The starting design is an antibody Fv of 225 residues, modelled against a DUF3870 domain-containing protein from Dethiosulfovibrionaceae. It sits across a largely helical surface and the adjoining strand and loop. All structures and effects on binding described here are computational judgements of a predicted interface, not measurements.

Target sequence: MNPTPEKLCVIGNARVKEGNPITHLYSSFFITFIVDSETGTILDAEASMTLDLTRRFVRDLLSGRSLADVDESLIQLISCCYLGSSQKAMCVAYRDAVKKYRAWRQGLIITE

Starting design: VH: QITLKESGPTLVKPTQTLTLTCTFSGFSRVPIVSKDSWIRQPPGKALEWLASINENDYESYNPSLKSRLTVTKDTSKNQVVLTMTNMDPVDTATYYCARTIFPLDAYWGQGTLVTVSS VL: DIQMTQSPSSLSTSVGDRVTITCRASQDIRNYVAWYQQKPGKAPKLLIYDAKNLQSGVASRFSGSGSGTDFTFTISSLQPEDVATYFCQQDKLLLYTFGQGTKLEIK

Co-folded model of the target and the binder:
């Protein structure tokens, strides 16, 4: 077997639908996670946002949590306390990253 | 403003376990993103980070000292506790607790000098 | 782990002079750098966070810059109350590492 990498780069995606039904243009929101491969611990995170302050908030909020399982307390915290247009997208991106990490742990091929 | 105060023994003997408590007072609103840390400074030397615990109870430790350290949090008492085993005279230092709260706030205790000698 | 190499280790200069202190990280830490001031017998005080952002209540003569591995802390015009030891600190990957400090004195 090939050696297990120490760290993984996991990208959680969320598609943010823009309000134009004639063009099916989807704005993509994503969070890049650097995680410990064995535990899923989030060592660093960066959201696809333009302001450094918001990116720093997301890093600090996510760091130390894990992609091993969905943490519902984090979902509740974002829902009550992150008052921005990316609120739902953050939750979707986080859940997508958890799904990808769990699939990787099971040896599944991740294509998105 | 939040006030931090370190408490615990100021003199320990080699091989003993040190337990320090950081007590927070001056209550503010519950922080969304925060980190509580223990940092030490030997007399005349640089700061050395020991351990941290964040709002989601994730613990992190200085890798060179990890086997000797435990950090715990008691939210009902507004306390963060550091335990450091097998103390040695080289561990003589001023021990600080600190809290950083997103976005900008950093608070430090006054520090407590812990001397390790026979 | 990530080491922070700070220079100079000490500096003696005159009131009104520009002071520059540098830190180099052993690997890329983006902008995850803070700068602290510590006066004798006192706890450290945060001056700069995220490499360039001035903490609330900190005088505008203090500034920081850099990204990646090379970071600079500057006092534009040294004042007598700025005599202290200055530390850089990184917090990438959930670990803190402090530089060894720069002791700043007035001639």
């Amino acid at each position: 077997m090939n050696p297990t990498p120490e760290k993984l780069c996991v990208i959680g995606n969320a598609r943010v639908k823009e309000g134009n039904p004639i063009t099916h243009l989807y704005s993509s929101f994503f969070i890049t996670f650097i995680v410990d491969s064995e535990t899923g611990t989030i060592l660093d995170a960066e959201a696809s946002m333009t302001l450094d302050l918001t990116r720093r908030f997301v890093r600090d909020l996510l760091s130390g949590r894990s992609l091993a399982d969905v943490d519902e307390s984090l979902i509740q915290l974002i829902s009550c306390c992150y008052l921005g247009s990316s609120q739902k997208a953050m939750c979707v991106a986080y859940r997508d990253a958890v799904k990808k990490y769990r699939a990787w742990r099971q040896g599944l091929i991740i294509t998105e | 403003q939040i006030t931090l105060k370190e408490s615990g023994p100021t003199l320990v003997k080699p091989t003993q376990t040190l337990t320090l408590t950081c007590t927070f007072s001056g209550f503010s609103r519950v922080p969304i993103v925060s980190k509580d840390s223990w940092i030490r400074q030997p007399p005349g030397k640089a700061l050395e980070w020991l351990a941290s615990i964040n709002e989601n109870d994730y613990e992190s430790y200085n890798p060179s000292l990890k086997s000797r350290l435990t950090v715990t949090k008691d939210t009902s008492k507004n306390q963060v506790v550091l335990t450091m085993t097998n103390m040695d005279p080289v561990d003589t230092a001023t021990y600080y607790c600190a809290r950083t709260i997103f976005p900008l706030d950093a608070y430090w205790g006054q520090g407590t000098l812990v001397t390790v000698s026979s | 782990d990530i080491q922070m190499t700070q220079s100079p280790s000490s500096l003696s200069t005159s009131v009104g002079d520009r002071v520059t202190i540098t830190c180099r990280a052993s690997q890329d830490i983006r902008n995850y750098v803070a700068w602290y001031q510590q006066k004798p017998g006192k706890a450290p005080k945060l001056l700069i966070y995220d490499a360039k952002n001035l903490q609330s209540g900190v005088a505008s003569r203090f500034s920081g810059s850099g990204s990646g591995t090379d970071f600079t802390f500057t006092i534009s015009s040294l004042q007598p109350e700025d005599v202290a030891t200055y530390f850089c600190q990184q917090d990438k990957l959930l670990l803190y590492t402090f530089g060894q400090g720069t002791k700043l004195e007035i001639k």

Numbering is sequential along each chain and follows no antibody scheme. Binder residues are marked VH or VL, and unmarked residues belong to the target.

VH Ile32, VH Val33 and VH Phe102 cover a helical patch that includes Leu53, Phe57, Leu61 and Leu77, while CDR-H2 meets the loop from Ser63 to Arg65. VL Asp50 pairs with Arg56, VL Asp91 with Arg59, and VL Arg30 with Asp44 and Glu46. VL Leu93 and VL Leu94 rest on Leu43. Each round is compared with the parent, the best design up to that point.

## Round 1: VH 104

VH Leu104 to Pro alters a CDR-H3 residue that only grazes Arg56. The variant is predicted to bind better than the starting design and becomes the parent. Proline packs against Arg56, although that arginine loses its hydrogen bond to the VH Pro103 backbone and its packing with VL Tyr49. A stiffer, more closely fitting loop may outweigh those losses.

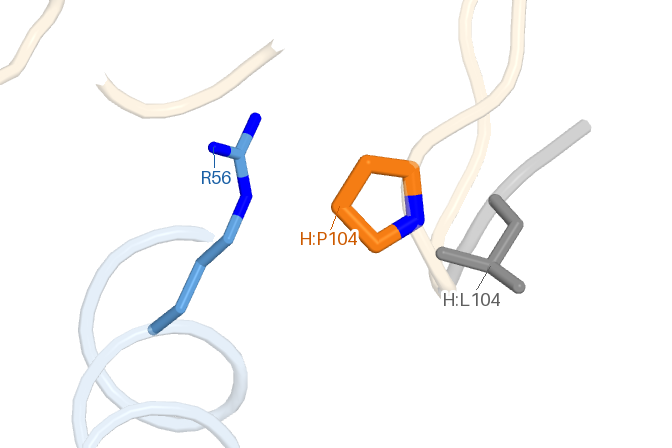
VH Leu104 to Pro beside Arg56, with the old side chain gray, the new one orange and target residues blue. In every panel, a dashed line is a polar contact in that particular model; the text goes by what most predictions agree on, which may be fewer bonds.

## Round 2: VL 32

VL Tyr32 to Asn removes a CDR-L1 ring that lies against Arg59 and hydrogen bonds to Asp44. With this mutation, the binder is predicted to hold the target about as firmly, so the parent stays. Asparagine hydrogen bonds to Arg59, which may offset the lost contacts.

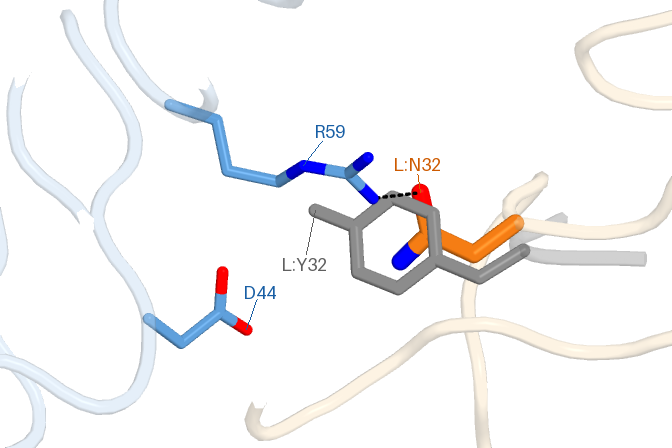
VL Tyr32 to Asn, with Asp44 and Arg59.

## Round 3: VL 50

VL Asp50 to Tyr replaces the CDR-L2 acid that sits against Arg56 in a salt bridge. With tyrosine in place, predicted binding is far worse, and the mutation is dropped. The complex cannot be modelled reliably, but losing the charge and adding bulk beside Arg56 are plausible causes.

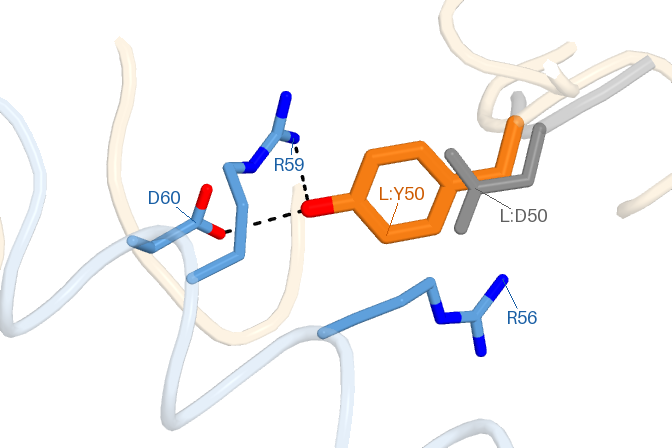
VL Asp50 to Tyr, with Arg56, Arg59 and Asp60.

## Round 4: VL 51

VL Ala51 to Ser changes a CDR-L2 residue with no consistent target contact. Following this mutation, the binder is expected to bind about as tightly as the parent, which is retained. Serine likewise makes no stable contact. The hydrogen bond from VL Tyr32 to Asp44 disappears, apparently at little cost.

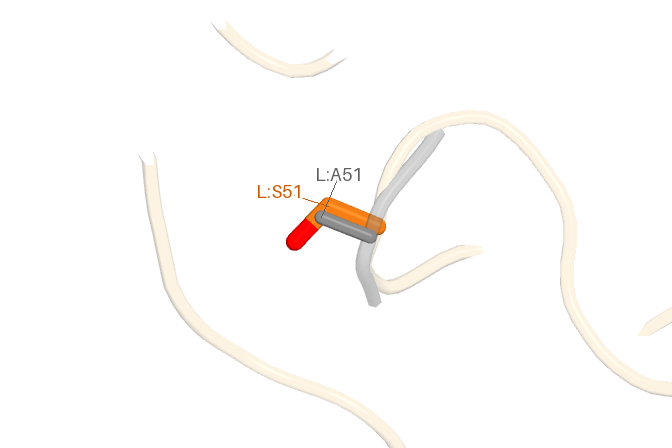
VL Ala51 to Ser, with no target residue near enough to draw.

## Round 5: VL 94

VL Leu94 to Ser shortens a CDR-L3 side chain packed against Leu43 and Ser63. Relative to the parent, the prediction is worse, and leucine stays. Serine only brushes those residues, so lost hydrophobic packing is a likely cause.

Elsewhere, salt bridges from VH Glu55 to Arg65 and VL Arg30 to Asp44 vanish, as does the VL Tyr32 hydrogen bond, and VL Arg30 approaches the like-charged Arg55. New hydrogen bonds from VH Asn56 to Arg65 and VL Asn31 to Asp52 seem not to compensate.

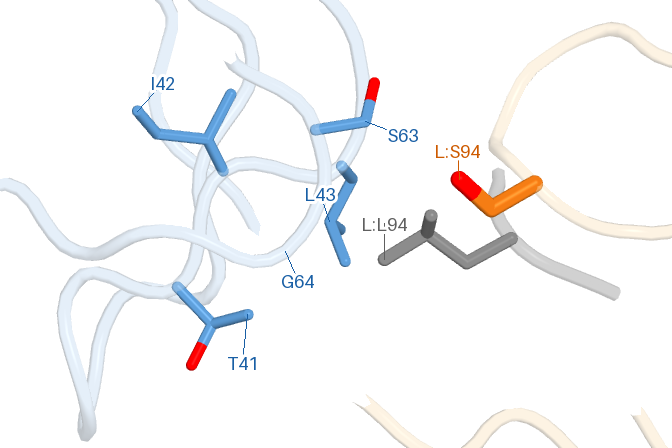
VL Leu94 to Ser, with Thr41, Ile42, Leu43, Ser63 and Gly64.

## Round 6: VH 54

VH Asn54 to Ser alters a CDR-H2 residue that, in the current parent, lightly touches Ser63 and Gly64. The modelled binder holds the target about as firmly, and the parent is unchanged. Serine has no persistent contact, suggesting that the light touch contributes little.

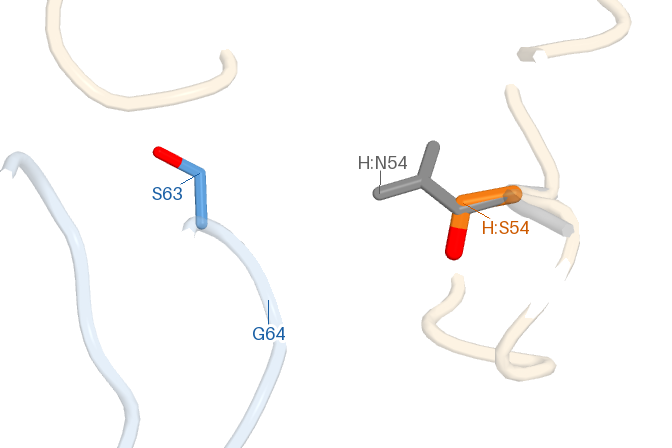
VH Asn54 to Ser, with Ser63 and Gly64.

## Round 7: VL 50

VL Asp50 to Glu lengthens the acid paired with Arg56 by one methylene. With glutamate in place, the binder is predicted to bind worse, so aspartate stays. Both the packing and the salt bridge survive, leaving the result unexplained by contacts. The longer, more flexible side chain may fit less comfortably.

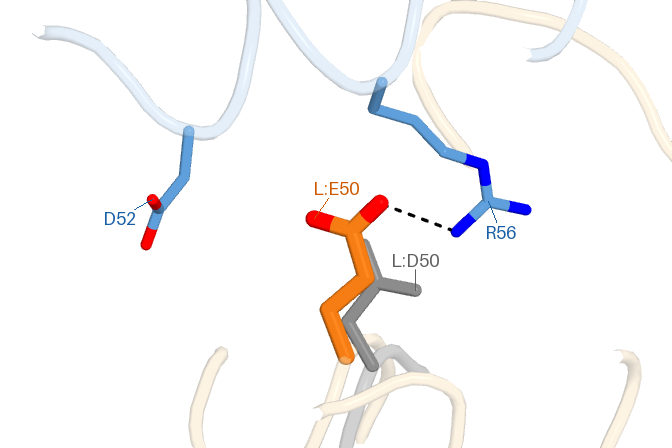
VL Asp50 to Glu, with target Asp52 and Arg56.

## Round 8: VL 49

VL Tyr49 to Ser removes a framework ring that now only skims Arg56. Following the mutation, binding is expected to be about as tight, and the parent stands. Serine makes no lasting target contact, so the ring appears dispensable in this parent.

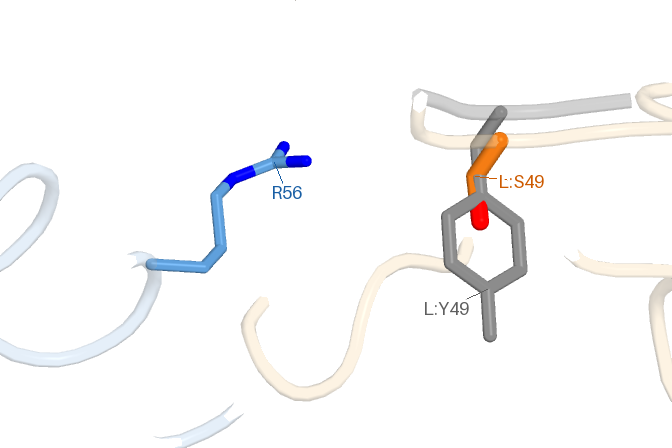
VL Tyr49 to Ser, with Arg56.

## Round 9: VL 94

VL Leu94 to Trp puts a large aromatic group where leucine meets Leu43 and Ser63. Against the parent, computed binding is far worse, and the variant is set aside. No dependable binding geometry emerges. The site may be too confined for an indole ring.

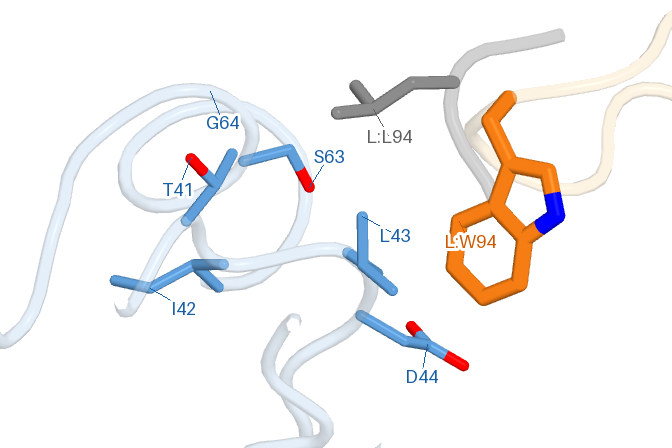
VL Leu94 to Trp, with target residues Thr41 through Asp44, Ser63 and Gly64.

## Round 10: VL 32, 91 and 93

VL Tyr32 to Lys, VL Asp91 to Tyr and VL Leu93 to Phe are made together. In the parent, the tyrosine contacts Asp44 and Arg59, the aspartate forms a salt bridge with Arg59, and the leucine rests on Leu43. With all three mutations, the binder is predicted to hold the target far less firmly, and none is kept.

Its placement is too uncertain to assign contacts. Removing an acid and adding a lysine near Arg59 could be unfavorable, but no single mutation can be blamed.

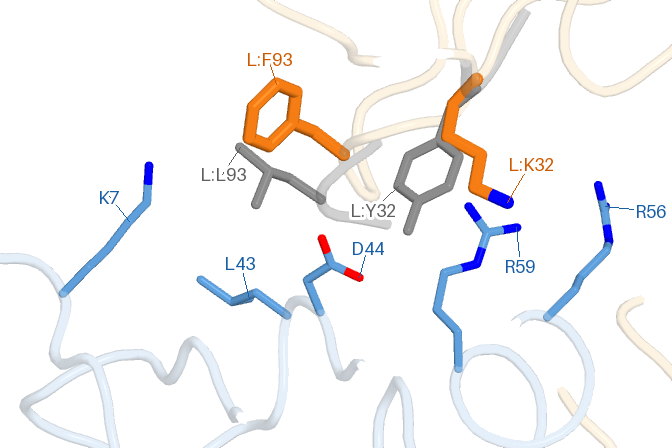
VL Tyr32 to Lys and VL Leu93 to Phe, overlaid on the parent's pose, with Lys7, Leu43, Asp44, Arg56 and Arg59.

## Round 11: VH 56

VH Asn56 to Asp gives a negative charge to a CDR-H2 residue lying against Arg65. With aspartate in place, modelled binding is worse, and asparagine stays. The packing persists and a salt bridge to Arg65 forms, so the contacts do not explain the decline. An acid next to VH Glu55 may cost more in repulsion or desolvation than it returns.

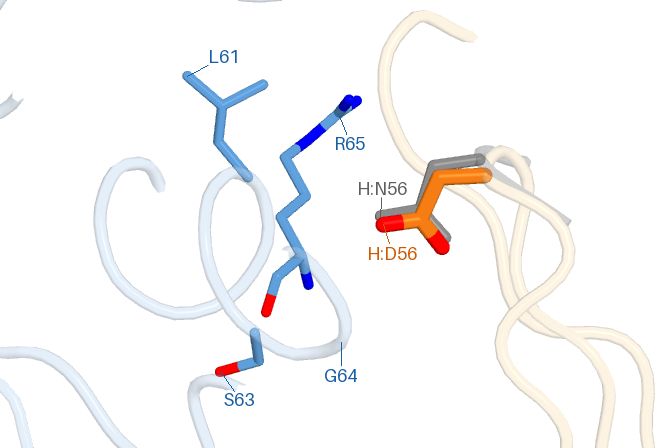
VH Asn56 to Asp, with Leu61, Ser63, Gly64 and Arg65.

## Round 12: VH 58

VH Tyr58 to Phe takes the hydroxyl from a CDR-H2 ring covering Thr41 and Gly64. The resulting binder is expected to bind about as tightly as the parent, which is kept. Phenylalanine covers the same residues, suggesting that the hydroxyl adds little.

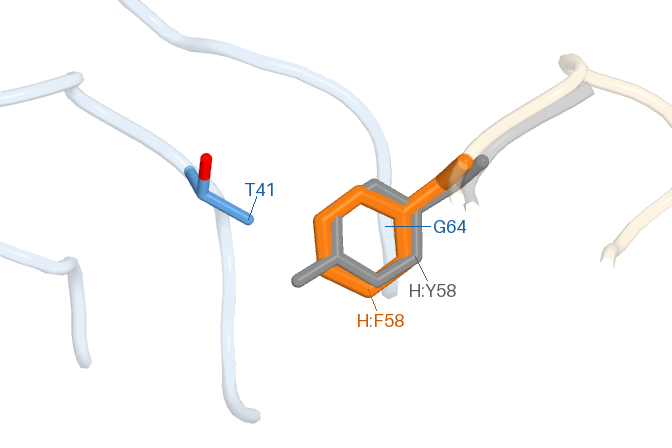
VH Tyr58 to Phe, with Thr41 and Gly64.

## Round 13: VL 92

VL Lys92 to Tyr replaces a CDR-L3 residue in marginal contact with Asp44. Compared with the parent, the prediction is better, and this variant becomes the new parent. Tyrosine packs against Asp44, and VL Leu94 now also reaches Gly64. A rigid ring probably offers this strand a steadier surface than a mobile lysine does, despite the lysine's complementary charge.

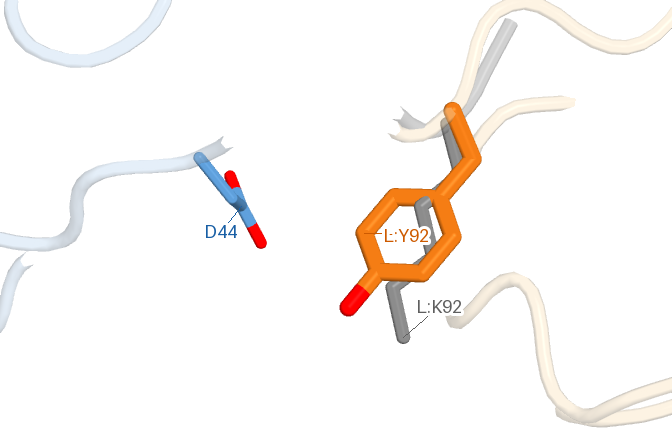
VL Lys92 to Tyr, with Asp44.

## Round 14: VL 94

VL Leu94 to Phe exchanges the leucine seated on Leu43, Ser63 and Gly64 for an aromatic residue. With it, the binder is predicted to hold the target far less firmly, so leucine is retained. Phenylalanine touches the same three residues, but VH Ile32 leaves Phe57 and VH Glu55 loses its salt bridge with Arg65. The extra bulk may shift the whole Fv, consistent with the tryptophan result.

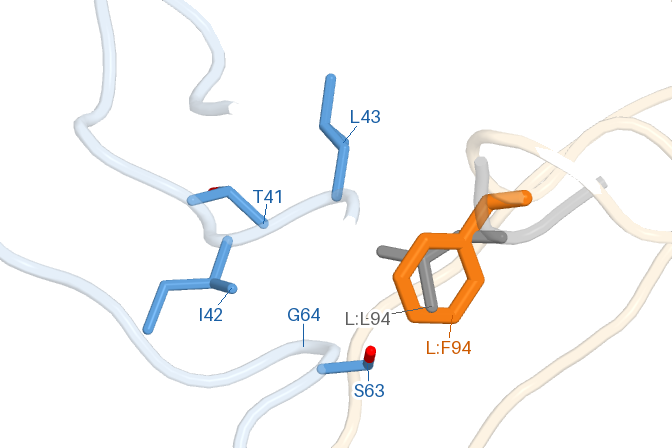
VL Leu94 to Phe, with Thr41, Ile42, Leu43, Ser63 and Gly64.

## Round 15: VH 102

VH Phe102 to Ser removes the CDR-H3 ring lying across Leu53, Arg56 and Phe57. With serine in place, computed binding is worse, and the mutation is dropped. Serine instead touches and hydrogen bonds to Asp60. VH Pro103 gains packing with Leu53, VL Asp91 a salt bridge with Arg56, and VL Tyr92 a hydrogen bond to Asp44. These gains apparently cannot replace aromatic cover of the hydrophobic patch.

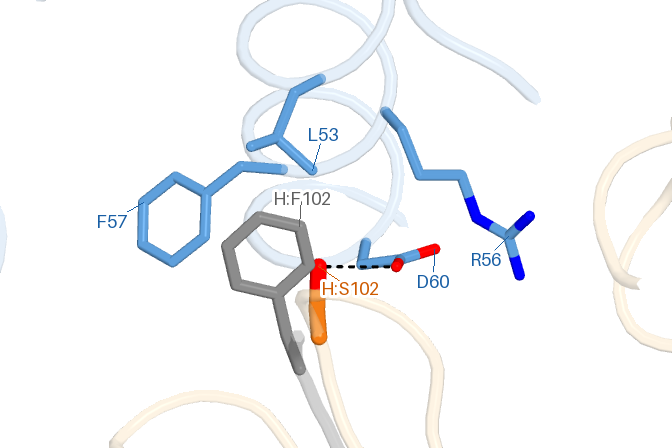
VH Phe102 to Ser, with Leu53, Arg56, Phe57 and Asp60.

## Round 16: VH 56

VH Asn56 to Asp is repeated in the parent carrying VL Tyr92, where the asparagine still leans on Arg65. Following the mutation, the binder is expected to bind less tightly, and the parent stays. Aspartate again keeps the packing and adds a salt bridge, which points to a cost that the contacts do not reveal.

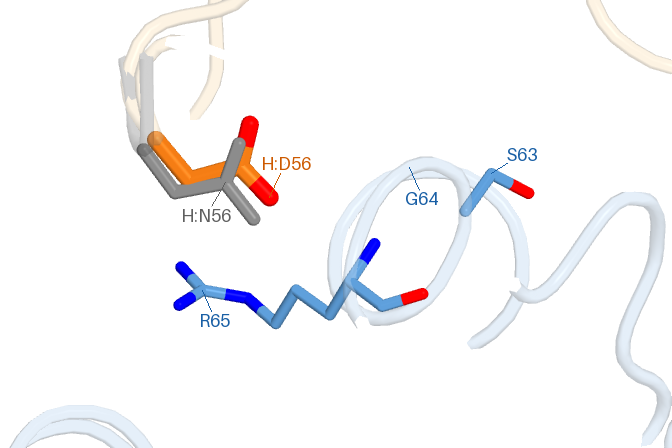
VH Asn56 to Asp, with Ser63, Gly64 and Arg65.

## Round 17: VL 32

VL Tyr32 to Gln replaces a ring that now packs against both Asp44 and Arg59 and hydrogen bonds to the former. Against the parent, predicted binding is worse, and tyrosine stays. Glutamine touches and hydrogen bonds to Arg59, whose salt bridge moves from VL Asp91 to VL Asp50. Packing is lost between VL Tyr92 and Asp44 and between VL Leu94 and Gly64. Because an earlier parent tolerates asparagine here, this rearrangement may matter more than the missing ring.

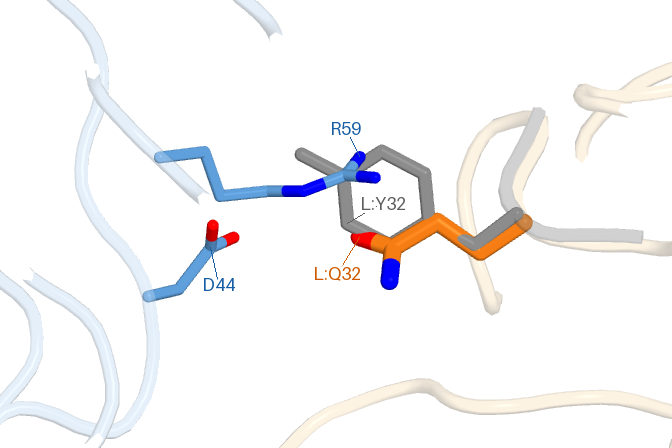
VL Tyr32 to Gln, with Asp44 and Arg59.

## Round 18: VH 29, 33 and 55

VH Arg29 to Gly, VH Val33 to Ile and VH Glu55 to Gln are made together. In the parent, the CDR-H1 arginine has no regular target contact, the nearby valine touches Asp60 and Leu61, and the CDR-H2 glutamate pairs with Arg65. With all three mutations, the binder is predicted to hold the target more firmly, and all are kept.

Isoleucine extends the valine's contacts to Phe57, and glutamine trades the salt bridge for a hydrogen bond to the Asp60 backbone. VH Asn56 gains hydrogen bonds to Arg65 and the backbones of Leu61 and Ser63. Meanwhile, VH Ile32 leaves Phe57 and VL Tyr32 loses its bond to Asp44. Fuller packing and the new polar network may both help, but the individual contributions cannot be separated.

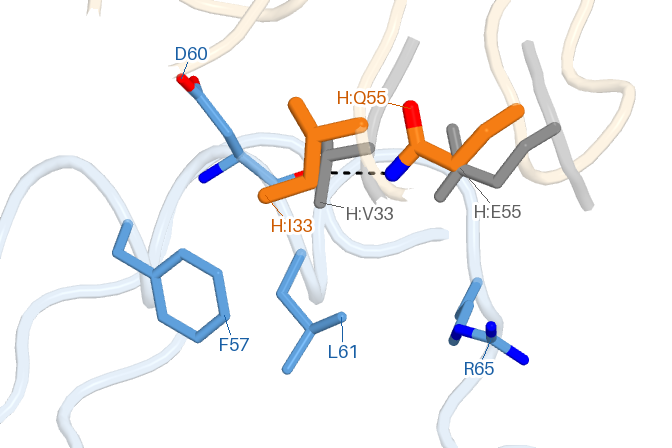
VH Val33 to Ile and VH Glu55 to Gln, with Phe57, Asp60, Leu61 and Arg65.

## Final design and target preferences

The best design carries VH Arg29 to Gly, VH Val33 to Ile, VH Glu55 to Gln, VH Leu104 to Pro and VL Lys92 to Tyr. It is predicted to bind far better than the starting design, with moderate confidence in the modelled interface.

Final design: VH: QITLKESGPTLVKPTQTLTLTCTFSGFSGVPIISKDSWIRQPPGKALEWLASINQNDYESYNPSLKSRLTVTKDTSKNQVVLTMTNMDPVDTATYYCARTIFPPDAYWGQGTLVTVSS VL: DIQMTQSPSSLSTSVGDRVTITCRASQDIRNYVAWYQQKPGKAPKLLIYDAKNLQSGVASRFSGSGSGTDFTFTISSLQPEDVATYFCQQDYLLLYTFGQGTKLEIK

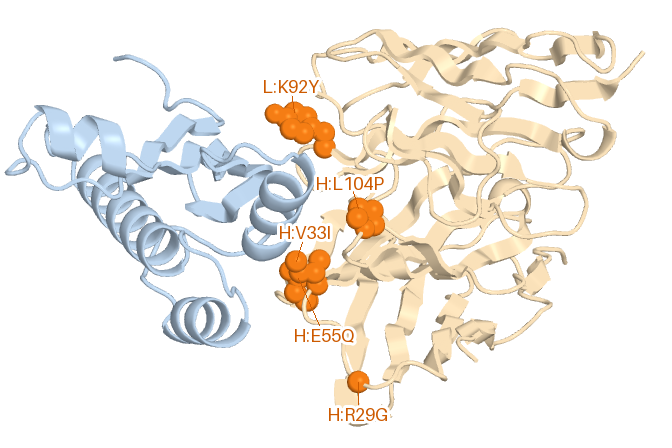
The final complex, with the target pale blue, the binder pale orange and side chains that differ from the start as orange spheres.

On the target's helices, the predictions favor hydrophobic cover: an aromatic ring at VH 102 over Leu53 and Phe57, and proline at VH 104. Isoleucines at VH 32 and VH 33 complete that cover, although neither is tested alone. Arg56 and Arg59 are met by aspartates at VL 50 and VL 91, with the clearer evidence at VL 50.

Along the strand and loop, the predictions favor tyrosine at VL 92 against Asp44 and leucine at VL 94 between Leu43 and Ser63, while either tyrosine or phenylalanine serves at VH 58. In the best design, neutral amides at VH 54 through 56 hydrogen bond to the target backbone.

The predictions argue against serine or large aromatics at VL 94, glutamate or tyrosine at VL 50, serine at VH 102, glutamine at VL 32 and aspartate at VH 56. On this surface, a side chain of fitting size and shape appears to count for more than an extra salt bridge.